Q: The target is a 2-oxoglutarate dehydrogenase E1 component/KDG C-terminal domain-containing protein from Ecdysozoa.

Target sequence: MCRSYLLRHPLARSSIESFLTGTSFQRVGVEEGKASENPANVKRVVFCSGKVYYDILLERKKRGLEADVALARVEQISPFPYDLLIQECNKYSNADIIWAQEEHKNMGAWTFIQPRFLSFLKKSNRGIIYAGRKPSASPATGNKFIHQKEQAEMLEAILVKPVN

Starting minibinder: QEEKIKKAIAFLKERQEYYDILKDAIDYLREEVERIARKAEEDDDDDDEDEENLRKLRGLIADIVYLEEIMQRLKEETRETLRRMLA

Structure prediction before any mutation:
Amino acid sequence: MCRSYLLRHPLARSSIESFLTGTSFQRVGVEEGKASENPANVKRVVFCSGKVYYDILLERKKRGLEADVALARVEQISPFPYDLLIQECNKYSNADIIWAQEEHKNMGAWTFIQPRFLSFLKKSNRGIIYAGRKPSASPATGNKFIHQKEQAEMLEAILVKPVN
Amino acid sequence: QEEKIKKAIAFLKERQEYYDILKDAIDYLREEVERIARKAEEDDDDDDEDEENLRKLRGLIADIVYLEEIMQRLKEETRETLRRMLA
Repeated sequence: MCRSYLLRHPLARSSIESFLTGTSFQRVGVEEGKASENPANVKRVVFCSGKVYYDILLERKKRGLEADVALARVEQISPFPYDLLIQECNKYSNADIIWAQEEHKNMGAWTFIQPRFLSFLKKSNRGIIYAGRKPSASPATGNKFIHQKEQAEMLEAILVKPVN
Repeated sequence: QEEKIKKAIAFLKERQEYYDILKDAIDYLREEVERIARKAEEDDDDDDEDEENLRKLRGLIADIVYLEEIMQRLKEETRETLRRMLA
């Protein structure tokens, strides 16, 4: 299943083999599920790094959004994987492009990845949207209810209502 | 034989579109390097800002070099693929 649409994309067959041959680590874990079967219908493609991937994966399933939201995990942001990210963004040509992170906006990878995504998105009139915890927030609290609320708000922003 | 040529033309069109995206990305990053360098020249009163700008410039230049390497590999792979398609 996961190789079928890679085989349909000519650059994927030759370029991905060239760039993935040393992959005891994958630079990008691309969407392999239901969203990849009808990419033109996908409304959002979400890129993230780290363990937030699993939180998004579970919440997407809980909400029944597996066909509407593509999810890709960026394992290594430096060097920035232009080849794989261009490919994934082009695949979901009608989707909003979202960067999701657990870190607050000003503390994580956002300021690094935003100009790099824009370098290849600008001419297609696409942008990249931050979704995650609000900037400059206090460190995580010990209060269980506040933590759960902040996580729910983060996941809602990622999956349903990006600020745009 | 004719079908092979039609497939090769379609492949070349797709590769040109991808090549153009990579080229546009390089141009975007070059403009960003120029922008940062120009602002550093105009505002030359802060040593901490100079070190941050130097770090940003190094990162952007490294990305430009990396993108140029991707483009070279893409050219080589395109030639090899065409040879196989038309063999």

A: All structures and binding effects here are model predictions, and experiments might show otherwise.

Q: The binder's Ile21, in its first helix, rests against the target's Ile86. Does threonine in place of Ile21 leave predicted affinity intact?

A: Predicted affinity actually increases, making this variant the incumbent. Thr21 touches the target's Ile86 and Phe120. The binder shifts, its Leu22 reaching the target's Ile86 and its Arg73 leaving the target's Phe19. A smaller branched side chain may let the helix settle more comfortably.

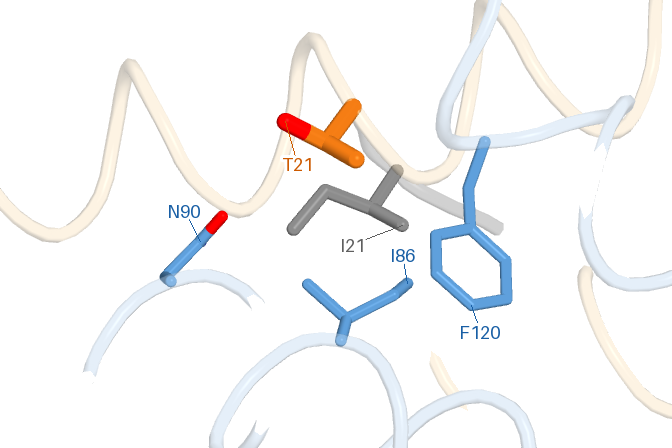
Threonine in place of Ile21, with the old side chain gray, the new one orange, and the target's Ile86, Asn90 and Phe120 blue. Throughout, dashed lines are the polar contacts of just the one model drawn; the description keeps to bonds found in a majority of the models.

Q: Further along that helix, Leu29 touches the target's Ser119. Describe the predicted effect of phenylalanine in place of Leu29.

A: Predicted affinity falls sharply. The ring reaches the target's Tyr82, Arg116 and Ser119, and the binder's Ala25 gains a backbone hydrogen bond to that serine. But the binder's Asp63 stops packing against the target's Arg116, and its Tyr66 loses a hydrogen bond to the target's Arg27. The added bulk probably disturbs the second helix's fit.

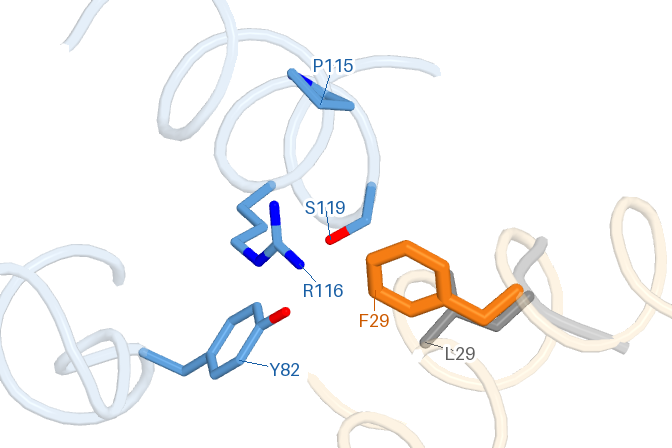
Phenylalanine in place of Leu29 near the target's Tyr82, Arg116 and Ser119, with the old binder laid onto the new pose.

Q: The binder's Tyr28 lies against the target's Leu118, Ser119 and Lys122. Is predicted binding weaker or stronger with histidine in place of Tyr28?

A: Much weaker, with no reliable pose predicted. The smaller, more polar ring presumably cannot cover that patch as tyrosine does.

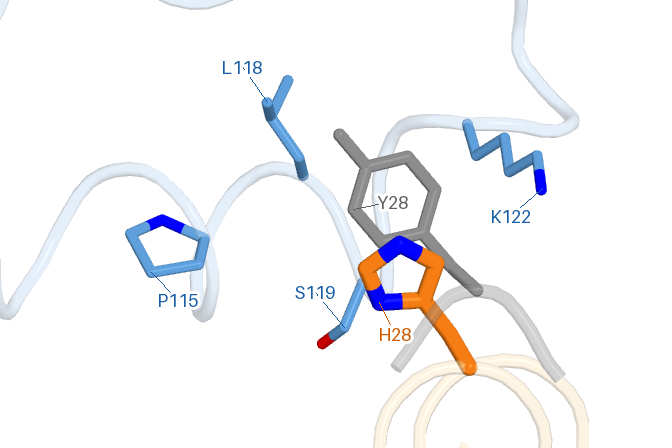
Histidine in place of Tyr28, with the target's Leu118, Ser119 and Lys122.

Q: The binder's Ala25 sits against the target's Ser119 and Phe120. Can a variant with tyrosine in place of Ala25 out-bind the incumbent in the predictions?

A: No, it falls far short, and its placement becomes uncertain. The first helix likely lies too close to the target here to admit a large ring.

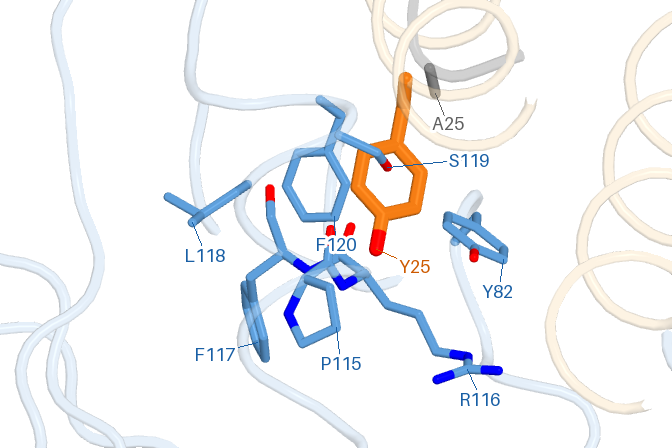
Tyrosine in place of Ala25, laid onto the earlier pose beside the target's Tyr82, Ser119 and Phe120.

Q: In the second helix, Asp63 packs against the target's Tyr82 and Arg116, with a hydrogen bond to the former and a salt bridge to the latter. Any predicted benefit from asparagine in place of Asp63?

A: None, it is a serious predicted liability. The binder adopts a different pose, where Asn63 hydrogen-bonds to the target's Tyr53 and Arg73. Asparagine has nearly aspartate's shape but no charge, suggesting that the salt bridge anchors the original pose.

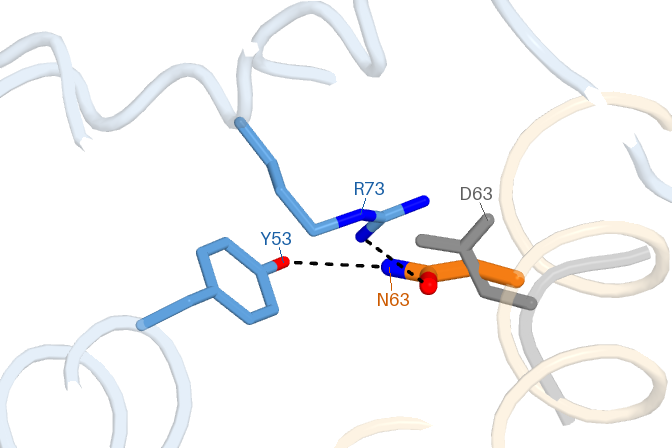
Asparagine in place of Asp63 near the target's Tyr53 and Arg73, with the old binder laid onto the new pose.

Q: The incumbent's Thr21 touches the target's Ile86 and Phe120. Does tyrosine in place of Thr21 preserve predicted affinity?

A: No, predicted affinity drops steeply, and no dependable pose emerges. With threonine ahead of both isoleucine and tyrosine, space here seems limited.

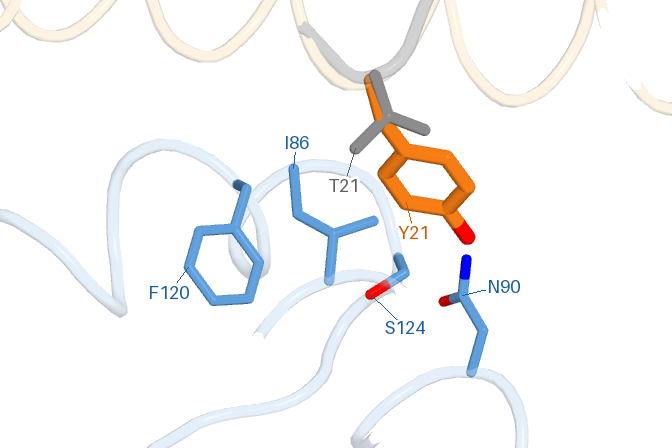
Tyrosine in place of Thr21, laid onto the earlier pose beside the target's Ile86, Asn90 and Phe120.

Q: The binder's Arg83, late in the second helix, has no lasting target contact. What happens to predicted affinity with lysine in place of Arg83?

A: It holds steady, and the incumbent stays. The pose shifts, but lysine also finds no partner, and it preserves the positive charge.

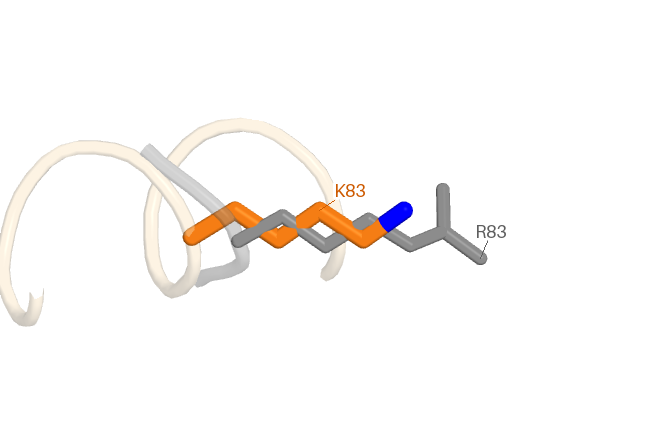
Lysine in place of Arg83, with no target residue near enough to draw.

Q: Glu69, on the same helix, also lacks a stable contact. Is the binder predicted to be weaker or stronger with glutamine in place of Glu69?

A: Neither. Gln69 makes no steady contact either, so this charge appears dispensable.

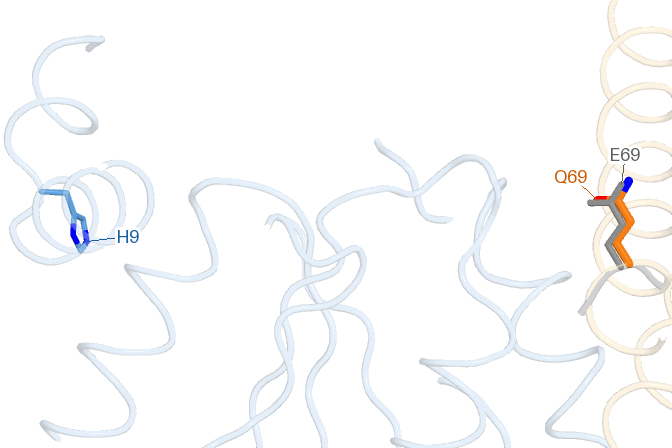
Glutamine in place of Glu69, with the target's His9.

Q: The incumbent's Arg73 has no regular hold on the target. Can leucine in place of Arg73 beat it on predicted binding?

A: No, it falls short, and arginine stays. Leu73 gains no contact, while the pose shifts and the binder's Ile70 comes away from the target's Asp83. That loss may contribute, though the contacts don't show why it happens.

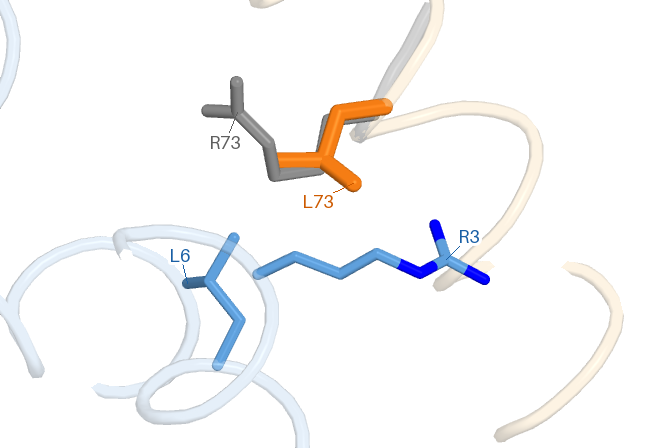
Leucine in place of Arg73 near the target's Arg3 and Leu6, with the old binder laid onto the new pose.

Q: Back at the binder's unengaged Glu69, is any benefit expected from tyrosine in place of Glu69?

A: No predicted benefit and no harm, so glutamate remains. The ring only grazes the target's Phe19, and the binder shifts, losing the hydrogen bond from its Tyr66 to the target's Arg27. That bond seems not to be essential.

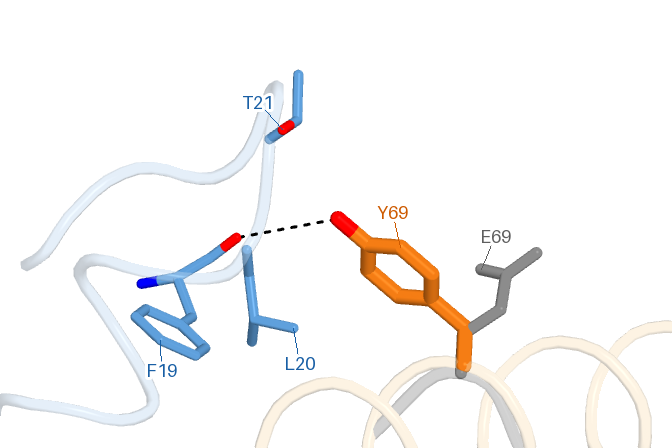
Tyrosine in place of Glu69 near the target's Phe19, Leu20 and Thr21, with the old binder laid onto the new pose.

Q: Leu60, in the second helix, just brushes the target's Arg116. Does predicted affinity survive tyrosine in place of Leu60?

A: Predicted affinity improves, and Tyr60 joins Thr21 in the new incumbent. The ring packs against the target's Pro115 and Arg116, and as the pose adjusts, the binder's Ala25 forms a backbone hydrogen bond with the target's Ser119. An aromatic face suits proline's ring and arginine's long, flat-ended side chain, which may explain the gain.

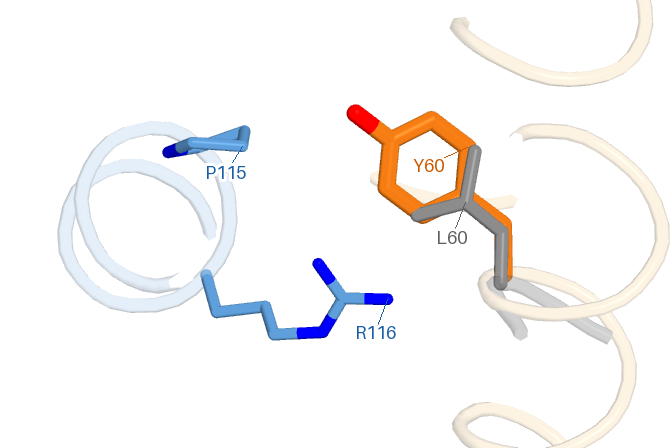
Tyrosine in place of Leu60, with the target's Pro115 and Arg116.

Q: The binder's Asp63 still bonds to the target's Tyr82 and Arg116. Describe the predicted result of alanine in place of Asp63.

A: Predicted affinity plunges, leaving no trustworthy pose. Alanine can form neither side-chain bond, and Tyr60 apparently cannot compensate.

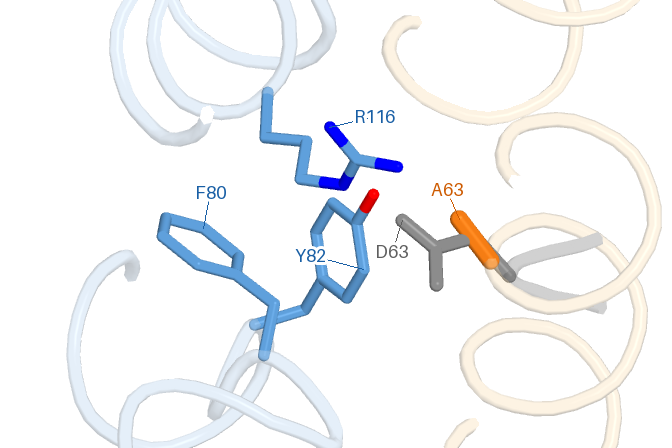
Alanine in place of Asp63, laid onto the earlier pose beside the target's Phe80, Tyr82 and Arg116.

Q: The binder's Ala25 now has that backbone bond to the target's Ser119 and still nestles against Ser119 and Phe120. Weaker or stronger, as modelled, with serine in place of Ala25?

A: Neither, so alanine stays. In a shifted pose, Ser25 hydrogen-bonds to the target's Ser119 and touches its Tyr82 and Ser119, giving up Phe120. Since tyrosine fares so poorly here, size seems to matter more than polarity.

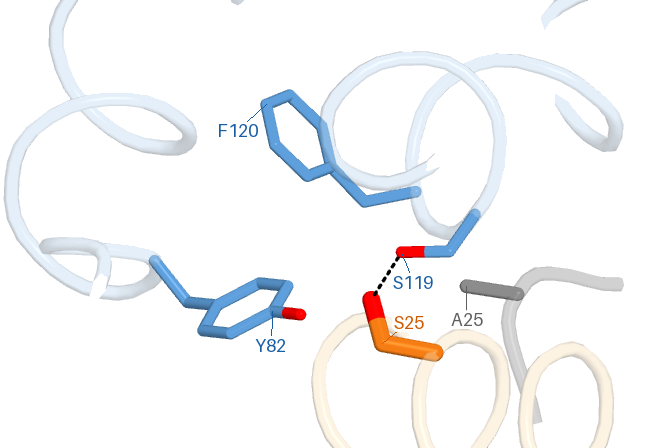
Serine in place of Ala25, with the target's Tyr82, Ser119 and Phe120.

Q: Consider again the binder's Asp63, paired with the target's Tyr82 and Arg116. Is a variant with tyrosine in place of Asp63 predicted to out-bind the incumbent?

A: No, it trails far behind, without a settled pose. Asparagine, alanine and tyrosine differ widely in size but all lack the negative charge, which is probably what this site needs.

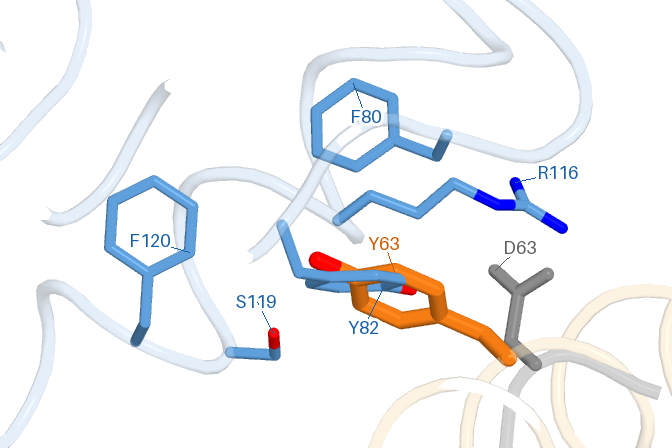
Tyrosine in place of Asp63, laid onto the earlier pose beside the target's Tyr82, Arg116 and Phe120.

Q: Leu74, in the second helix, makes no consistent target contact. Any predicted benefit from alanine in place of Leu74?

A: Yes, a predicted benefit, and this variant becomes the incumbent. Ala74 has no steady contact either. The pose shifts, and the binder's Leu22 leaves the target's Ile86. The contacts don't explain this improvement.

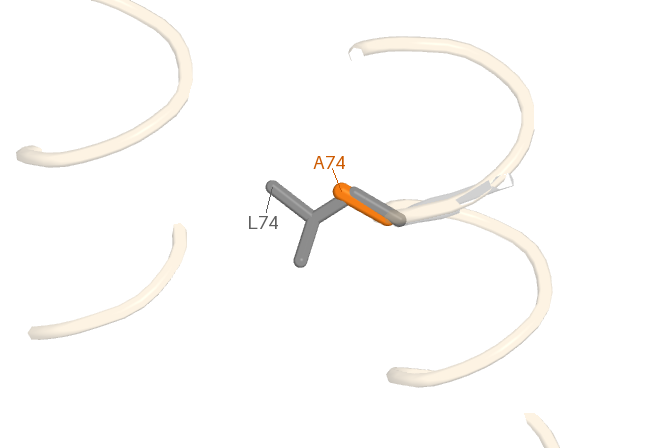
Alanine in place of Leu74, with no target residue near enough to draw.

Q: Glu3, at the start of the first helix, doesn't engage the target. Does alanine in place of Glu3 leave predicted affinity intact?

A: Yes, predicted affinity is intact but no better, so the change is not kept. Ala3 likewise stays off the interface.

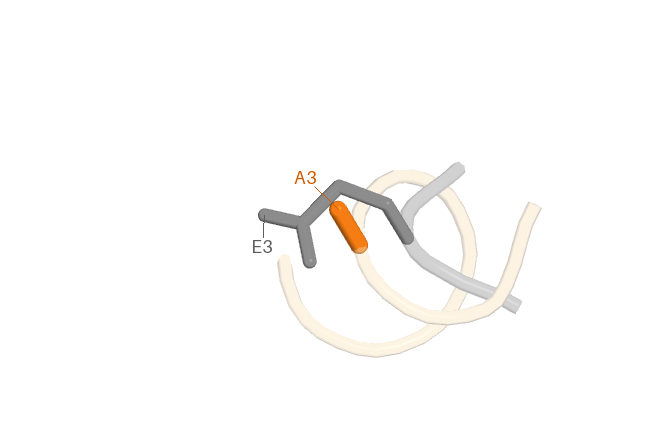
Alanine in place of Glu3, with no target residue near enough to draw.

Q: Which design is best overall?

A: The one carrying Thr21, Tyr60 and Ala74. It is predicted to bind far better than the starting design, with a confidently modelled interface.

Final sequence: QEEKIKKAIAFLKERQEYYDTLKDAIDYLREEVERIARKAEEDDDDDDEDEENLRKLRGYIADIVYLEEIMQRAKEETRETLRRMLA

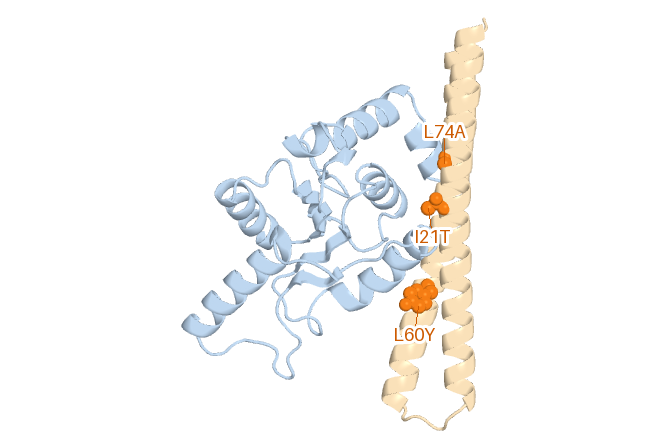
The final complex, with the target pale blue, the binder pale orange, and side chains that differ from the start as orange spheres.

Q: What does this target want from a binder?

A: The predictions favor two helices laid over the target's Tyr82, Ile86 and the stretch from Pro115 to Lys123. The binder needs aspartate at 63 for the target's Tyr82 and Arg116, and tyrosine at 28 across the target's Leu118, Ser119 and Lys122. Tyrosine at 60 helps, covering the target's Pro115 and Arg116. Close to the target, the predictions prefer modest side chains: threonine at 21, alanine or serine at 25, and leucine at 29.

Several contacts persist without being probed by any change. The binder's Asp24 forms a salt bridge with the target's Lys123, while its Tyr18, Tyr66, Leu67 and Ile70 rest on the target's Ile86, Pro79, Tyr82 and Asp83, respectively.

Away from direct contact, binder positions 3, 69 and 83 tolerate the changes tried, while the predictions favor alanine at 74 and arginine at 73 over leucine at either. Above all, they warn against aromatic bulk at 21, 25 or 29, histidine at 28, and losing the negative charge at 63.